A helical minibinder against a nuclear transport factor 2 family protein

The starting design was a 73-residue minibinder that laid two helices across the strands of its target, a nuclear transport factor 2 family protein from Betaproteobacteria.

Target sequence: MSTIEAAVDDLLNNRQLTAAEALDRHFGPTFRQRTNGSWDDRAAVLARAIQLRDVVEHATITVLDELAVGDRYAERHLIDLRHRDGTRTVQEVYLFAERDADGRFTRIEETAVVWRD

Starting binder sequence: MRAYLRDMTRAERRAYKRRLYRLSRRFAYRFARFKLEATGGDLSPAAIERLGRRQFRSRARHIDEVFYQLDND

The two are predicted to dock like this:
């Protein structure tokens, strides 16, 4: 069963995997994500992950709340992105997610705000 | 600080901020209800309102701070 923290770790920190391999590990074939009102399909999420791998040195998630009711999942977290150019951003994220029977994400809806940089 | 937000006009920033407030309020209240449900808590409208309002106010202060910094950069 995938977690958001494990998915982000494989997508952004684990250089033993390609971005596509990391995505396949944690996200089902029909995965879609909505961030701040805009939808990205699976291909768009992959493209963004590839771009982020080029500029992010390390991503750290601190889980503030994590909740599950049946197949519905919700999380509030901070994500700290340390960039290769030395800059750093921290975002506060609320998300709601669903998983398939294999434990991979099928849908994430989230809103993120830069907490501070 | 997000470079995308810096490239916006002041009017565009206000519109984006309003959208971000509305979305953040919806998510904070949805999360509050989910939290009370998941923890076996009080699902009364009053309890959801109290927790959702608290979570939204915390988020709103962060949004205000970000846009204040952008406007005074």
């Amino acid at each position: 069963m995938s977690t958001i923290e494990a998915a982000v770790d494989d997508l952004l920190n684990n250089r033993q995997l390609t971005a596509a391999e990391a995505l396949d590990r944690h996200f089902g074939p029909t995965f879609r994500q909505r961030t701040n009102g805009s939808w990205d399909d699976r291909a768009a999420v992959l493209a963004r992950a590839i771009q982020l791998r080029d500029v992010v040195e390390h991503a750290t998630i601190t889980v503030l709340d994590e909740l599950a009711v049946g197949d519905r999942y919700a999380e509030r977290h901070l994500i700290d992105l340390r960039h290769r150019d030395g800059t750093r951003t921290v975002q506060e994220v609320y998300l709601f997610a669903e998983r398939d029977a294999d434990g991979r994400f099928t849908r994430i809806e989230e809103t993120a705000v830069v907490w501070r940089d | 600080m997000r470079a995308y937000l810096r490239d916006m006009t002041r009017a565009e920033r206000r519109a984006y901020k309003r959208r971000l407030y509305r979305l953040s309020r919806r998510f904070a209240y949805r999360f509050a209800r989910f939290k009370l449900e998941a923890t076996g808590g009080d699902l009364s409208p009053a309890a959801i309102e109290r927790l959702g309002r608290r979570q939204f106010r915390s988020r709103a202060r962060h949004i205000d701070e970000v846009f204040y910094q952008l406007d005074n950069d």

On helix 1, binder F27, F31 and F34 covered a surface including target L67, A74, Y94 and F96, while binder R30, K35 and E37 formed salt bridges with target E109, D65 and R72, respectively. From helix 2, R59 reached target E92 and T111. All structures and binding outcomes here were computed, not measured. Each candidate was built on the best design so far, the parent.

Once L20I, F31W and H62F were made, predicted binding stayed about level, and the parent was kept. The tryptophan covered much the same patch as F31, I20 traded target V113 for N36, and F62 added target E92 and V113. Position 31 apparently had room for a larger ring.

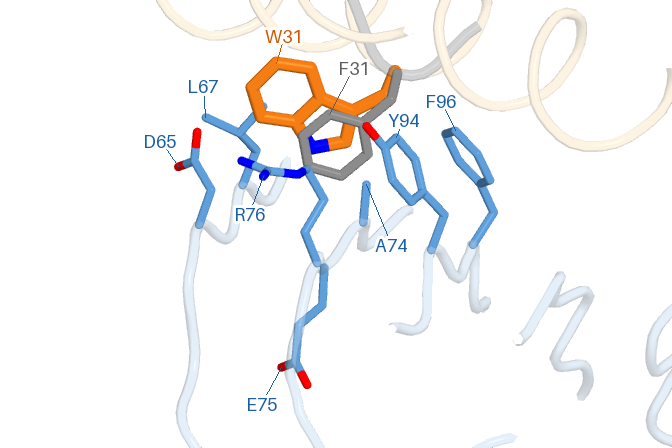
F31W beside target L67, A74, Y94 and F96, with the old side chain gray, the new one orange and target residues blue. In every panel, a dashed line is a polar contact in that particular model; the text follows the consensus of the predictions, so the two can differ.

For M1R, F27R and I63L, the predicted consequence was a large loss of binding. The complex could not be placed reliably. F27 had lain against target Y94 and F96, so a charge there was my main suspect, though the swaps were not separated.

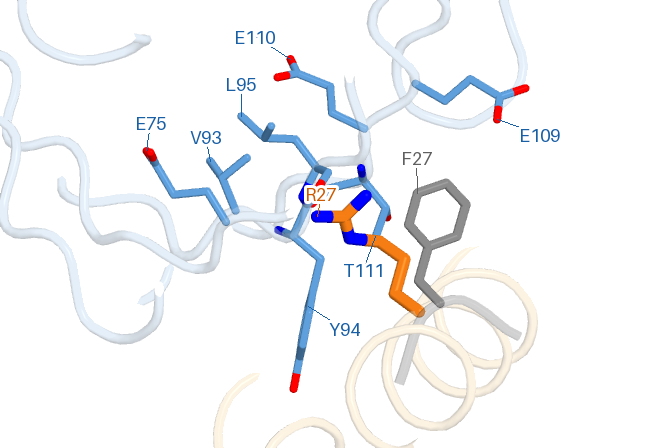
F27R laid onto the parent's pose, near target Y94, E109, E110 and T111.

R2L with K35E made the binder inferior to the parent in modelled binding. L2 only grazed target V114, and E35 kept target L67 but lost the salt bridge to D65, which probably repelled the new carboxylate. Binder R26 also came close to the like charge of target R34.

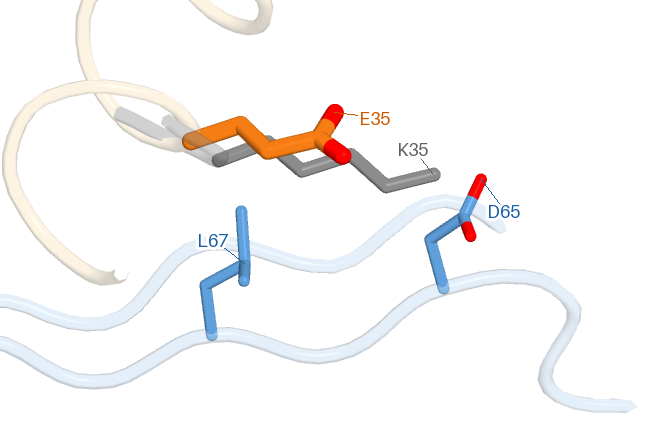
K35E beside target D65 and L67.

With F31A and R59K, the predicted interaction was severely undermined, and no dependable pose emerged. Alanine removed a broadly packed ring, and lysine could hardly reproduce arginine's hydrogen bonds to target E92 and T111. Either may have mattered.

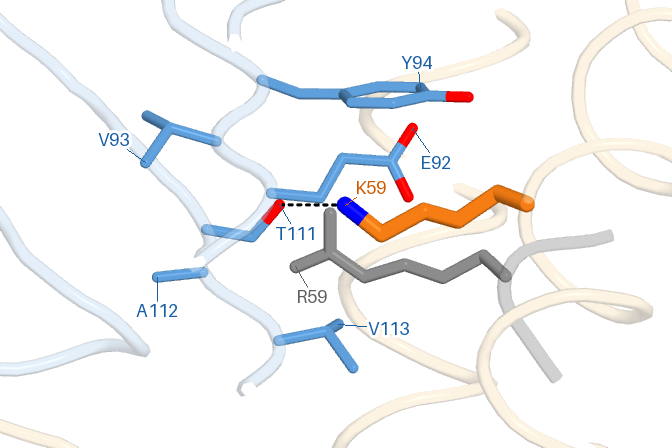
R59K near target E92, Y94, T111 and V113.

R2F and R59Y brought a large loss in computed binding. Y59 still touched target Y94 and V113 but gave up the polar bonds to E92 and T111, perhaps leaving those groups unsatisfied. Binder F2 merely brushed target Q91 and V114.

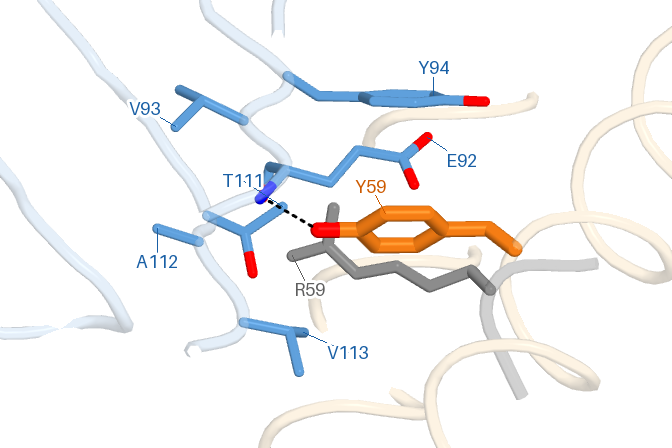
R59Y near target E92, Y94, T111 and V113.

F27L with R30E was predicted to bind far more poorly than the parent, and its placement was uncertain. I inferred that leucine covered target Y94 and F96 less well than a ring, while E30 put an acid where arginine had paired with target E109.

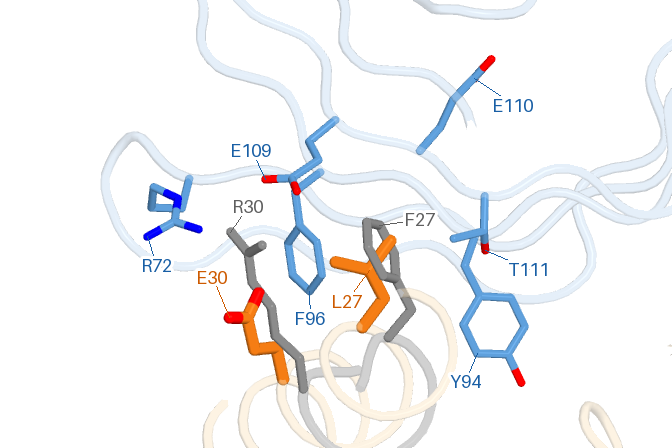
F27L and R30E beside target Y94, F96 and E109.

Once R2Q, L20F and E37F were made, the predicted interaction was strengthened, and this candidate became the parent. F20 kept target V113 and added N36. F37 stayed on target V69 without the salt bridge to R72, and Q2 made only glancing contacts. The added aromatic surface plausibly outweighed the lost charge pair, though no swap could be credited alone.

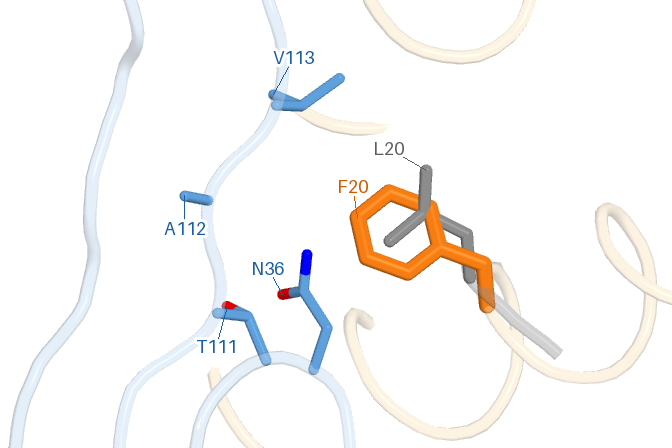
L20F beside target N36, T111, A112 and V113.

F27E, F31M and A38M led to a steep loss in modelled binding, with no credible arrangement of the complex. Two central rings had gone together, and a carboxylate at 27 probably suited the neighborhood of target E109 and E110 poorly.

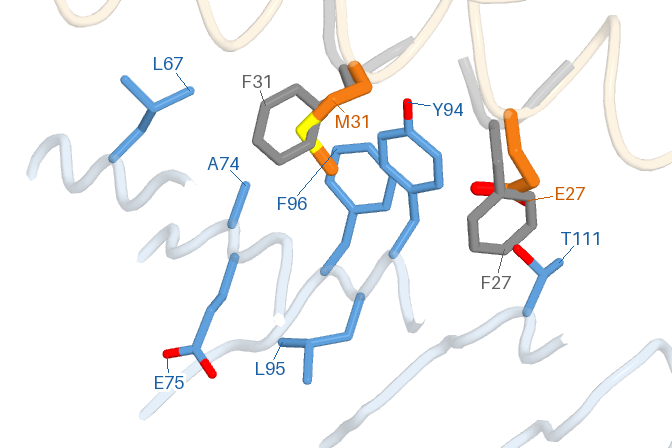
F31M and F27E laid onto the parent's pose, near target L67, A74, Y94 and F96.

F31Y and R59N left the binder far inferior to the parent in expected affinity. Its position was unresolved. Asparagine may have been too short to reach target E92 and T111, or the tyrosine hydroxyl may have been awkward to bury near target L67 and A74.

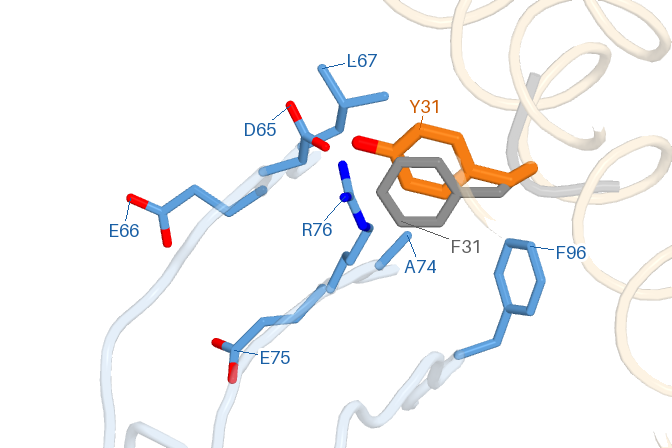
F31Y among target D65, L67, A74, R76 and F96.

After F27L, F34M and A38N, the computed interaction was much weaker and the docking unreliable. Binder F34 had covered target L67, V69 and A74, with A38 also against L67. Removing rings and adding an amide presumably matched this nonpolar stretch badly.

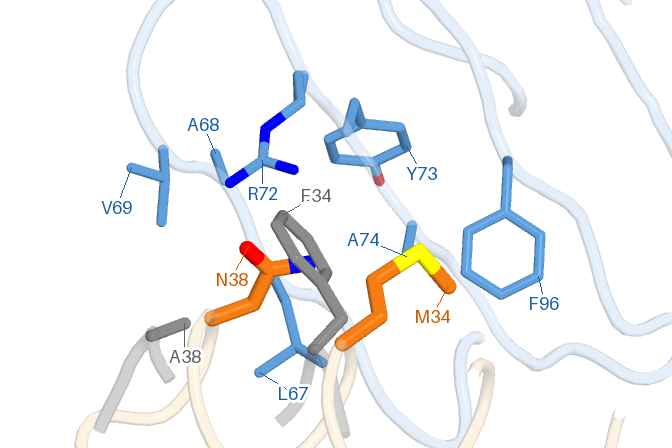
F34M and A38N laid onto the parent's pose, near target L67, V69 and A74.

L5R and Q55I produced a gain in predicted binding, and both were carried forward. I55 kept the backbone hydrogen bond to target Y94 and now packed against that residue, as suits a nonpolar side chain. R5 scarcely met target R116, but the pose shifted, bringing binder M1 onto target N36 and binder A3 onto target V114. These contacts may have offset the loss of R59's salt bridge.

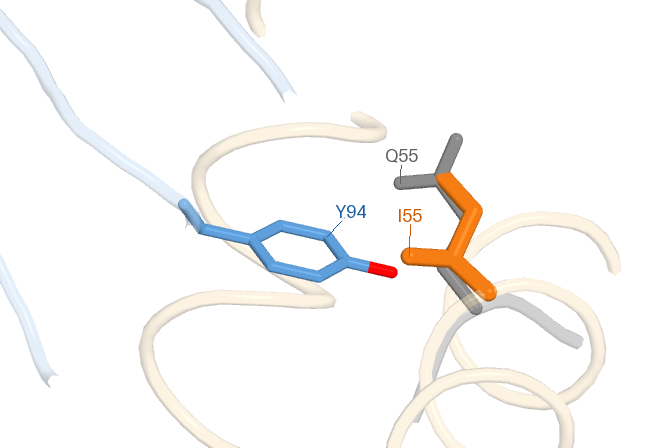
Q55I beside target Y94.

R5V, L23V and A38Q were predicted to leave binding far below the parent's. With no trustworthy pose, I could only suspect that valine fell short of target N36 and T111, which L23 had touched, or that glutamine crowded target L67.

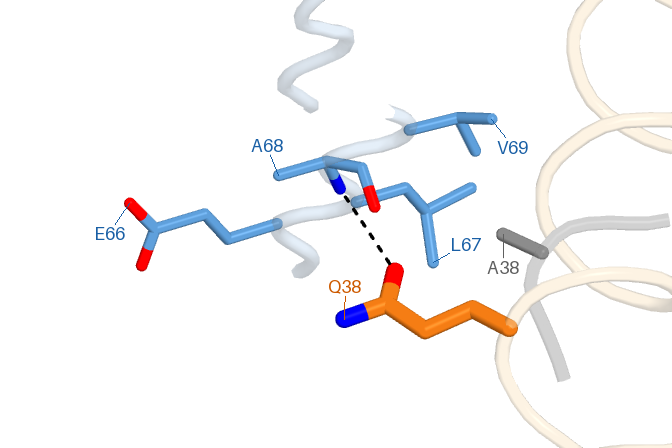
A38Q near target E66, L67, A68 and V69.

With A3L and Y4R, the modelled interaction was badly undermined. A3 had nestled against target V114, W115 and R116, while Y4 packed on W115 and paired its backbone with V114 and R116. Neither replacement held a lasting contact, and binder R6 lost its salt bridge to target D117. The loop seemed to have peeled away, and contacts regained by helix 2 did not compensate.

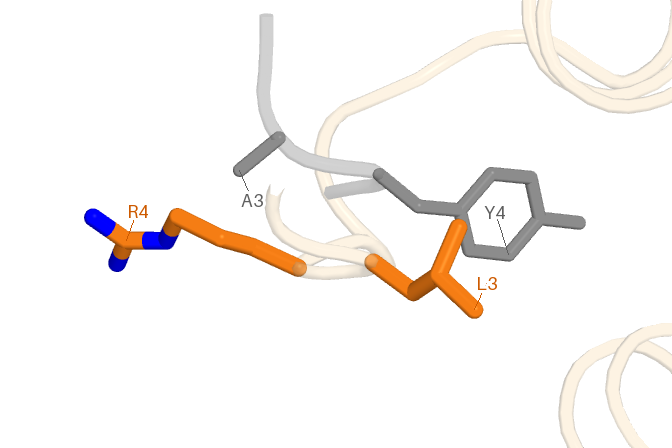
A3L and Y4R, with the parent laid onto the new pose.

For F27Y, G52A and R59H, the computed consequence was a gain in binding, making this the parent. Y27 retained the packing on target Y94 and F96, and position 52 remained out of contact. H59 lost target T111 but kept the hydrogen bond to the E92 backbone. Binder S58 gained a hydrogen bond to target E92, and I55 reached target R76. The compact histidine may have let helix 2 settle, but its effect was not isolated.

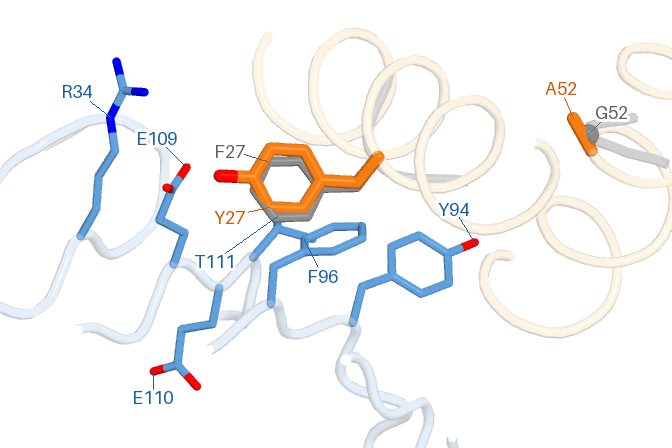
F27Y and G52A, with target R34, Y94, F96 and T111.

L23F, Y27F and F67Y made the binder far inferior in predicted affinity. F23 spread onto target R34 and G37, Y67 lost target V113, and the shifted pose cost binder M1 and A3 contacts. Since F27 had served in earlier parents, the bulk at 23 or the hydroxyl at 67 seemed likelier causes.

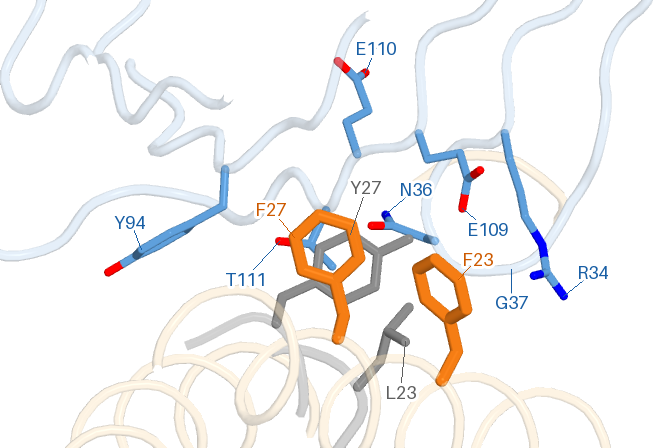
Y27F and L23F near target R34, N36, G37, Y94 and T111.

Once A28W and L70V were made, expected binding fell sharply, and no convincing complex was found. A28 had sat against target Y94, probably leaving little room for tryptophan, while valine may have shortened position 70's reach to target W115.

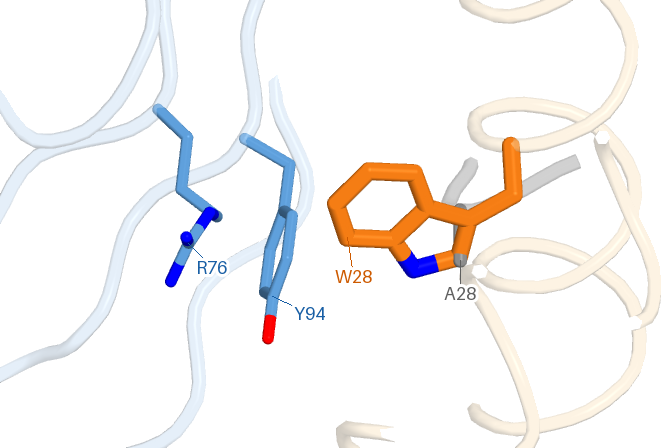
A28W beside target R76 and Y94.

The best design carried R2Q, L5R, L20F, F27Y, E37F, G52A, Q55I and R59H. It was predicted to bind far better than the start, with a confidently modelled interface.

Final binder sequence: MQAYRRDMTRAERRAYKRRFYRLSRRYAYRFARFKLFATGGDLSPAAIERLARRIFRSHARHIDEVFYQLDND

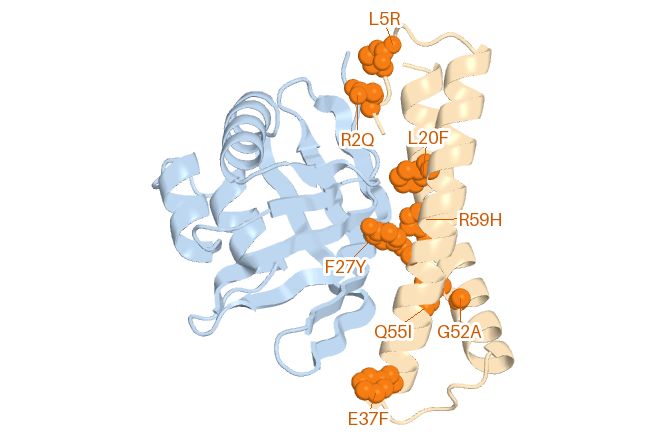
The final complex, with the target pale blue, the binder pale orange and side chains that differ from the start as orange spheres.

The predictions favored an aromatic face on helix 1: F20 against target N36 and V113, phenylalanine or tyrosine at 27 over target Y94 and F96, and F31, F34 and F37 along the patch of target L67, V69 and A74. Tryptophan appeared tolerable at 31. Alongside went positive side chains at binder 30 and 35, facing target E109 and D65, with leucine at 23 and small residues at 28 and 38.

On helix 2 they favored a nonpolar residue at 55 against target Y94, histidine or arginine at 59 to bond with the target E92 backbone, and hydrophobic residues at 67 and 70 against target V113 and W115. The binder's N-terminal loop did best with A3 and Y4 lying along target V114 to R116. Because swaps came in groups, the cautions remained inferences: avoid charged or aliphatic residues at 27, removing the rings at 31 and 34, acids facing the target's acids, and bulk where the binder's alanines sat close to the target.